The target is a bacterial nucleotidyl transferase of the AbiEii/AbiGii toxin family.

Target sequence: MSPQSLLPDTISWRMDKTLTVINELEAEGVIGRYAIGGAIGLMFYVEPTATYDLDVFCYLPQSGLLIDLGPLYADLAKRGYQPTEGEHVSIEGIPVQFLPPSTDLVKEALDEALDKEFGGVQTRVFQYEHLLAIMAETNRSKDKLRIAQALESAQPDQEKLNDILTRHNLLDKWSRITA

Starting minibinder sequence: RKIRRVIVRERQISDRMVRVTRKIIDEDNDVGYAVVFILAGVRFRIEVTDETVTVVFDSGTRHVVFRQ

Predicted complex (target, then binder):
């Protein structure tokens, strides 16, 4: 696998079609407002790394304390897309994971996501500073590495990042990760 | 459809969210997946039978989340 296989040109031949399907899901109300996060979202701001998964953060229908992905999977199956591991569905050759916002920070990232275009298709992507803050909140070993690599590639807006980290009580955690 | 195996996994996503995934393998080795997220700061347990997966809260409230 070449790192360049996920560069914009390679991704645009598959990602266009994938994003078109996701936009249709949103337009038809199968999912609520969505935005792209995770590693593919980060690729809008920094040099690409090898990645295969598209993380679609979205509002999903809720019944009491439960969010059931069954109706979404049923709709995708009607379109010819089957789940492969229960939390991923291959859509036009890209493994897609649909994720409700799990914290106040992720909800903010979703609500304030930026309009972007990829291969002529409109989409929404988390802000760079939200992606960094979310990686710090999750704080897995791979997130620490990913933060370090991202900062080598692109500088965030420090005022915006500090504001986000402060409001979500992540400033100390961020300082330890980046020390 | 005759089910050979039901596998249920839980993953804590945040302080207030748990993802529950159910994988079914039937007699033909066809695999089915289902996913639910539980938005709870309260404790719960998962009960699995050949026919259902049920979330049971500490209150005693029960919700069938998957039917096999």
């Amino acid at each position: 696998m070449s790192p360049q296989s996920l560069l914009p040109d390679t991704i645009s031949w598959r990602m266009d079609k994938t994003l078109t399907v996701i936009n249709e899901l949103e337009a038809e109300g199968v999912i609520g407002r969505y935005a792209i996060g995770g590693a593919i979202g980060l690729m809008f701001y920094v040099e690409p790394t090898a990645t295969y998964d598209l993380d679609v953060f979205c509002y999903l229908p809720q019944s009491g304390l439960l969010i059931d992905l069954g109706p979404l999977y049923a709709d995708l199956a009607k379109r010819g897309y089957q789940p492969t591991e229960g939390e991923h569905v291959s859509i036009e050759g890209i493994p897609v994971q649909f994720l409700p916002p799990s914290t106040d920070l992720v909800k903010e990232a979703l609500d304030e996501a930026l309009d972007k275009e990829f291969g002529g298709v409109q989409t929404r992507v988390f802000q760079y500073e939200h992606l960094l803050a979310i990686m710090a909140e999750t704080n897995r070993s791979k997130d620490k590495l990913r933060i370090a690599q991202a900062l080598e590639s692109a500088q965030p807006d420090q005022e915006k990042l500090n504001d986000i980290l402060t409001r979500h009580n992540l400033l100390d955690k961020w300082s330890r990760i980046t020390a | 459809r005759k089910i050979r195996r039901v596998i249920v996994r839980e993953r804590q996503i945040s302080d207030r969210m748990v993802r529950v995934t159910r994988k079914i393998i039937d007699e033909d080795n066809d695999v089915g997946y289902a996913v639910v997220f539980i938005l709870a700061g309260v404790r719960f347990r998962i009960e699995v039978t050949d026919e259902t997966v049920t979330v049971v809260f500490d209150s005693g409230t029960r919700h069938v989340v998957f039917r096999q």

All structures and binding outcomes here are computed, not measured.

## Variant 1: L39Q

Binder L39, on strand 3, lies against target Q62, L65 and I67 and shares a backbone hydrogen bond with L65. What does L39Q do?

Prediction: The mutation is favored by the calculation and becomes the baseline. Q39 only grazes target L65. Binder I38 and V65 lose target L66, while binder F57 gains it, F37 rests against target I67, and T21 hydrogen-bonds to target E87. The benefit may come from this resettling of the interface.

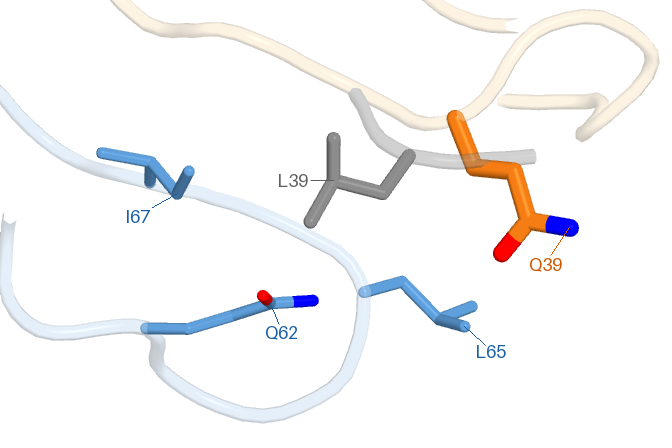
L39Q beside target Q62, L65 and I67, with the old side chain gray, the new one orange and target residues blue. Dashes in these pictures mark polar contacts in a single prediction; only those that persist from model to model count as bonds in the text.

## Variant 2: I24V

Binder I24, on strand 2, has no lasting contact with the target. Does trimming it with I24V matter?

Prediction: The variant scores about level with the baseline and is not kept. V24 also stays off the target. Binder R9 loses a salt bridge to target E87, while binder I38 meets target L66 and binder Q39 and V42 engage target L65. These shifts may offset one another.

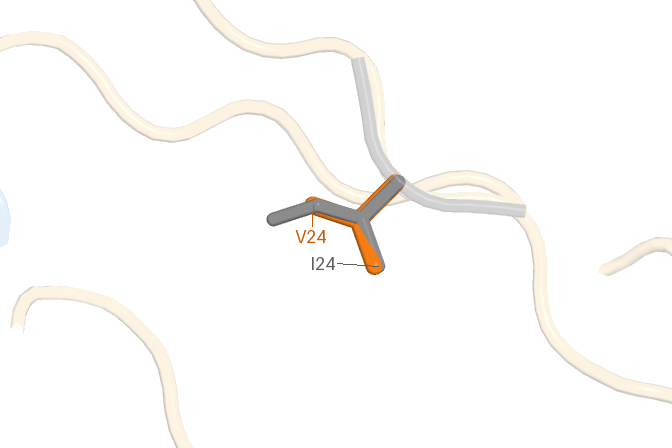
I24V, with no target residue near enough to draw.

## Variant 3: R19P and F57V

Binder R19, on strand 2, forms a salt bridge with target E87 and a hydrogen bond with Q97. Binder F57, on strand 5, covers target L65 and L66. How do R19P and F57V fare together?

Prediction: The pair is strongly disfavored and is dropped. The calculation cannot place the binder reliably, so new contacts are unknown. Proline may disrupt the strand as well as removing the charge, and valine may be too small to cover the leucines. Neither effect is isolated.

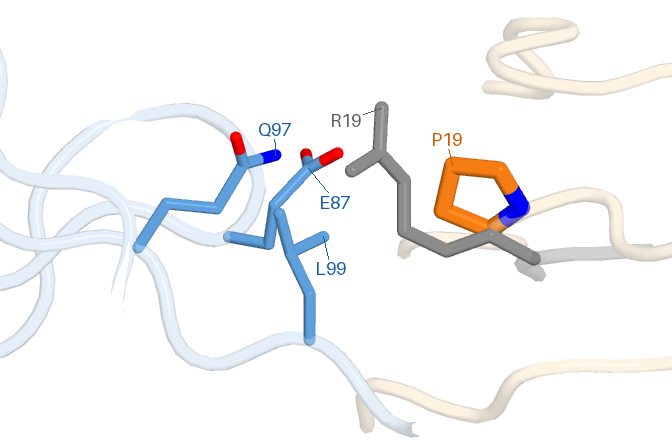
R19P with target E87, Q97 and L99.

## Variant 4: I13L and E51D

Binder I13, on strand 1, touches target S102, while binder E51 sits in a loop without a regular target partner. What follows from I13L with E51D?

Prediction: This variant is expected to be a stronger binder, and both mutations enter the baseline. L13 brushes target L99 and S102, and D51 remains unengaged. The contacts do not explain the gain, and neither mutation can be credited alone.

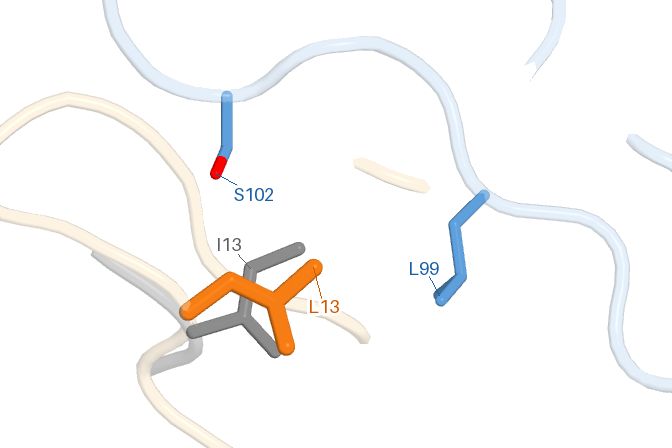
I13L with target L99 and S102.

## Variant 5: N29G

Binder N29, on strand 3, makes no persistent target contact. What happens when N29G removes its side chain?

Prediction: The mutation is predicted to be tolerated, with no real gain, so the baseline stands. G29 finds no partner either, suggesting that this side chain contributes little.

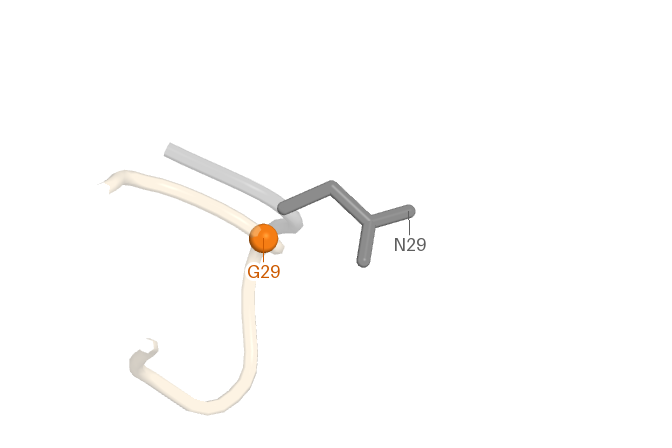
N29G, with no target residue in drawing range.

## Variant 6: I24V

Binder I24 still has no regular target partner. How does I24V fare alongside L13 and D51?

Prediction: The calculation again has no preference, and I24 stays. V24 does not engage the target, and both beta-branched residues probably suit the strand.

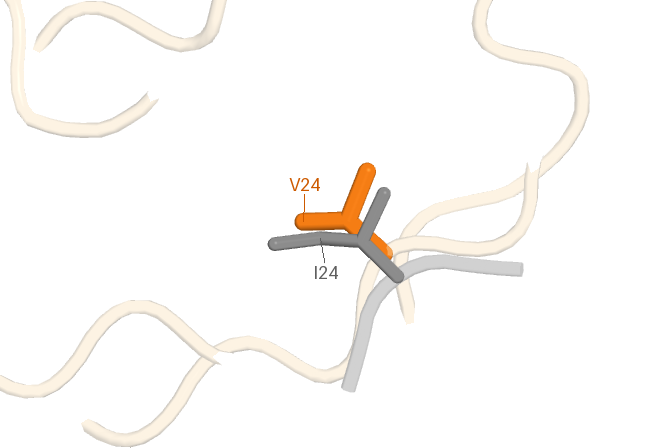
I24V, with no target residue close enough to show.

## Variant 7: R16D and F57R

Binder loop residue R16 forms a salt bridge with target D104, and binder F57 rests on target L65 and L66. What is the effect of R16D with F57R?

Prediction: The variant scores far below the baseline and is discarded. D16 only skims target S102, and R57 scarcely reaches target L65. An acid near target D104 could be repelled, and arginine is a poor match for two leucines. Either mutation, or both, could be responsible.

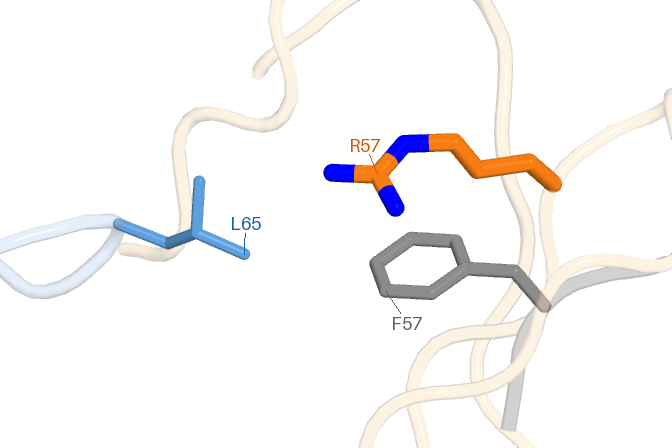
F57R near target L65, with the old binder overlaid on the new pose.

## Variant 8: Q12R

Binder Q12, on strand 1, has no consistent contact with the target. Does adding a positive charge through Q12R change anything?

Prediction: Predicted binding is about the same, and the mutation is not retained. R12 finds no target partner, which probably leaves its charge with little to do.

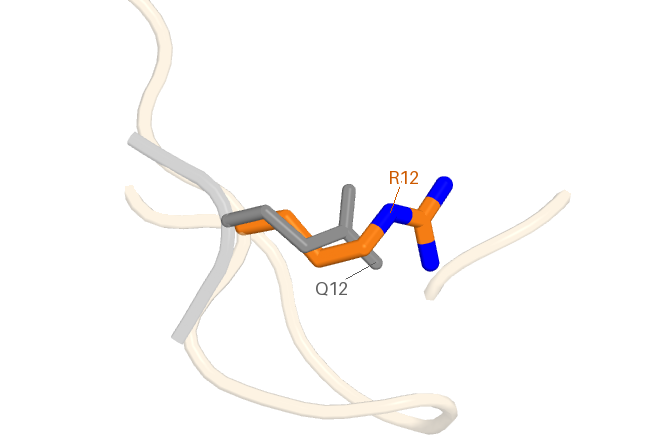
Q12R, with no target residue near enough to appear.

## Variant 9: R11E

Binder R11, on strand 1, sits near the likewise positive target R140. What does reversing the charge with R11E do?

Prediction: R11E is predicted to be advantageous and joins the baseline. E11 makes no lasting target contact, and binder Y33 loses touch with target T84. Since no stable salt bridge appears, relief of repulsion is the likeliest explanation.

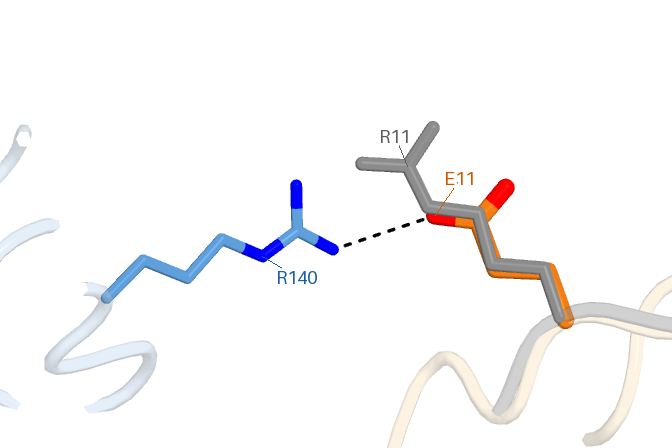
R11E with target R140.

## Variant 10: R16E

Binder R16 leans on target T103 and pairs with D104. How does the charge reversal R16E fare?

Prediction: It scores on a par with the baseline, which keeps R16. E16 loses both contacts and only brushes target S102, so the salt bridge seems dispensable. This points toward F57R as the main problem in variant 7, although aspartate and glutamate need not behave alike.

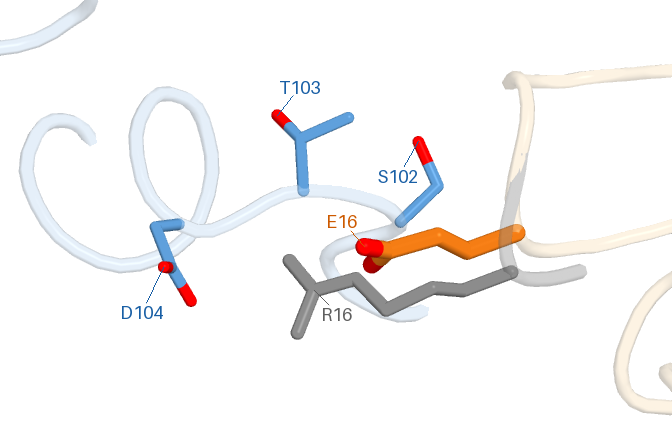
R16E with target S102, T103 and D104.

## Variant 11: Q39L

Binder Q39 makes only glancing contact with target L65. What happens when Q39L restores the original leucine?

Prediction: The variant is expected to be a much weaker binder, so Q39 remains. L39 does regain its packing and backbone hydrogen bond with target L65, so the local contacts do not explain the loss. Both directions of this swap favor glutamine, even though leucine touches the target more closely.

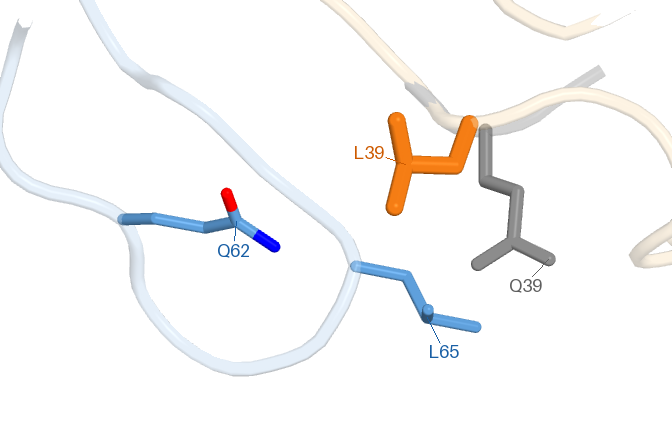
Q39L with target Q62 and L65.

## Variant 12: R22M

Binder R22, on strand 2, has no sustained target contact. What comes of exchanging its charge for a nonpolar chain with R22M?

Prediction: The variant scores above the baseline and replaces it. M22 also stays off the target, leaving no explanation in the contacts. An effect on the binder's own fold is one possibility.

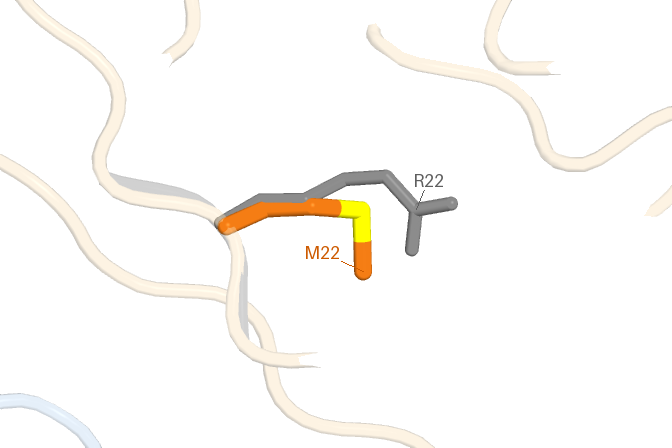
R22M, with no target residue close enough to draw.

## Variant 13: F37I

Binder F37, on strand 3, nestles among target I67, L69, L99 and P100, and its backbone hydrogen-bonds to that of I67. What does F37I do here?

Prediction: The calculation disfavors it, and F37 is kept. I37 preserves the backbone bond but loses side-chain contact with target I67 and L99. Binder H63 also loses its hydrogen bond to target S63. The smaller, branched residue probably fills this hydrophobic patch less well than the ring.

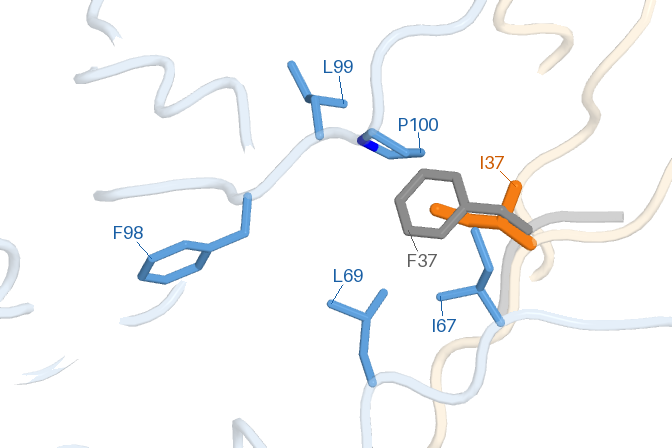
F37I with target I67, L69, F98, L99 and P100.

## Variant 14: R19F

Binder R19 lies along target E87 and hydrogen-bonds to Q97. How does the aromatic replacement R19F compare?

Prediction: R19F is predicted to be highly damaging and is not carried forward. F19 still touches target E87 but loses the bond to Q97, and binder T21 loses its contacts with target G86 and E87. New contacts from binder Q39 and V42 to target L65 do not compensate. This polar patch seems to need a hydrogen-bond donor, perhaps a positively charged one.

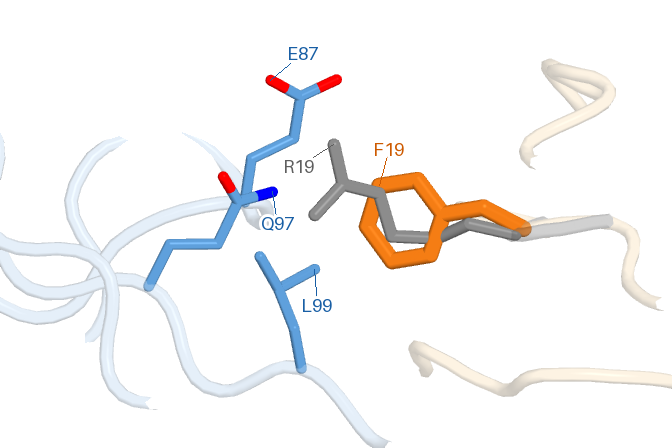
R19F with target E87, Q97 and L99.

## Variant 15: Y33F

Binder Y33, on strand 3, rests against target loop residues P83, E85 and G86. Does removing its hydroxyl with Y33F matter?

Prediction: The calculation finds little difference, and the baseline holds. F33 keeps those contacts and adds target T84, suggesting that the hydroxyl is unnecessary.

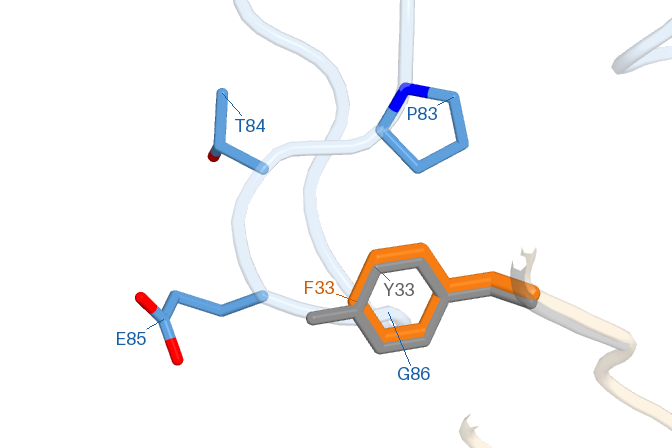
Y33F with target P83, T84, E85 and G86.

## Variant 16: Y33M

Binder Y33 meets target P83, E85 and G86 with an aromatic side chain. What if Y33M substitutes a flexible one?

Prediction: Methionine is predicted to be tolerated without being an improvement, so Y33 stays. M33 retains target P83 and G86 but loses E85, which forms a salt bridge with binder K23. The ring appears optional, perhaps helped by that new pairing.

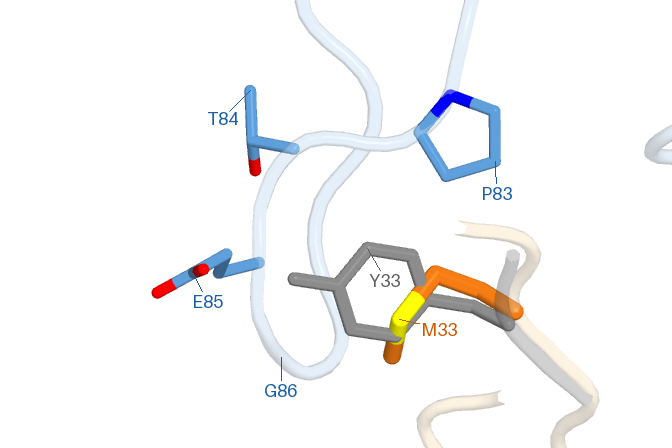
Y33M with target P83, T84, E85 and G86.

## The final design and the target's preferences

The best design is variant 12, carrying L39Q, I13L, E51D, R11E and R22M. It scores far above the starting design, and its interface is predicted with confidence.

Final sequence: RKIRRVIVREEQLSDRMVRVTMKIIDEDNDVGYAVVFIQAGVRFRIEVTDDTVTVVFDSGTRHVVFRQ

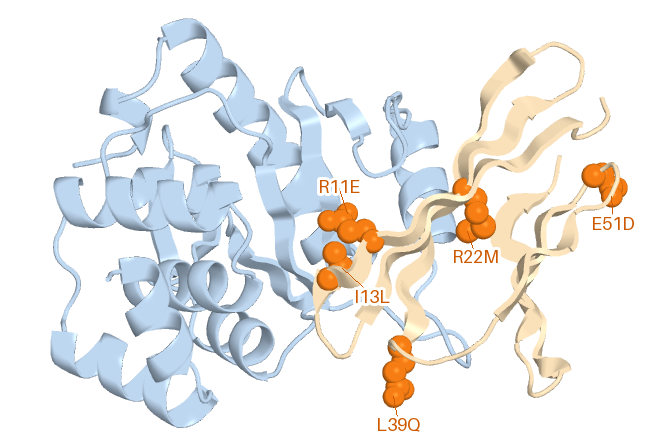
The final complex, with the target pale blue, the binder pale orange and side chains that differ from the start as orange spheres.

The predictions favor a binder whose strand 3 pairs with the target backbone, V35 with target L69 and F37 with target I67. Hydrophobic side chains surround this pairing: binder V36, V55 and F57 cover target L66, and position 37 prefers a large ring to isoleucine. Phenylalanine also looks worth keeping at 57, though it is only changed in paired mutations.

On the polar side, the predictions favor arginine at binder position 19, reaching target E87 and Q97. Binder R9 and T21 also engage E87, S14 and M17 meet target S102, and H63 hydrogen-bonds to target S63 and D68, but none of these is varied. Binder positions 16 and 33 accept glutamate at the former and phenylalanine or methionine at the latter.

The calculation also favors binder Q39, M22 and the L13 and D51 pair, for reasons the contacts leave unclear. It favors avoiding leucine at 39, a positive charge at 11 near target R140, a smaller side chain at 37, and a nonpolar residue at 19.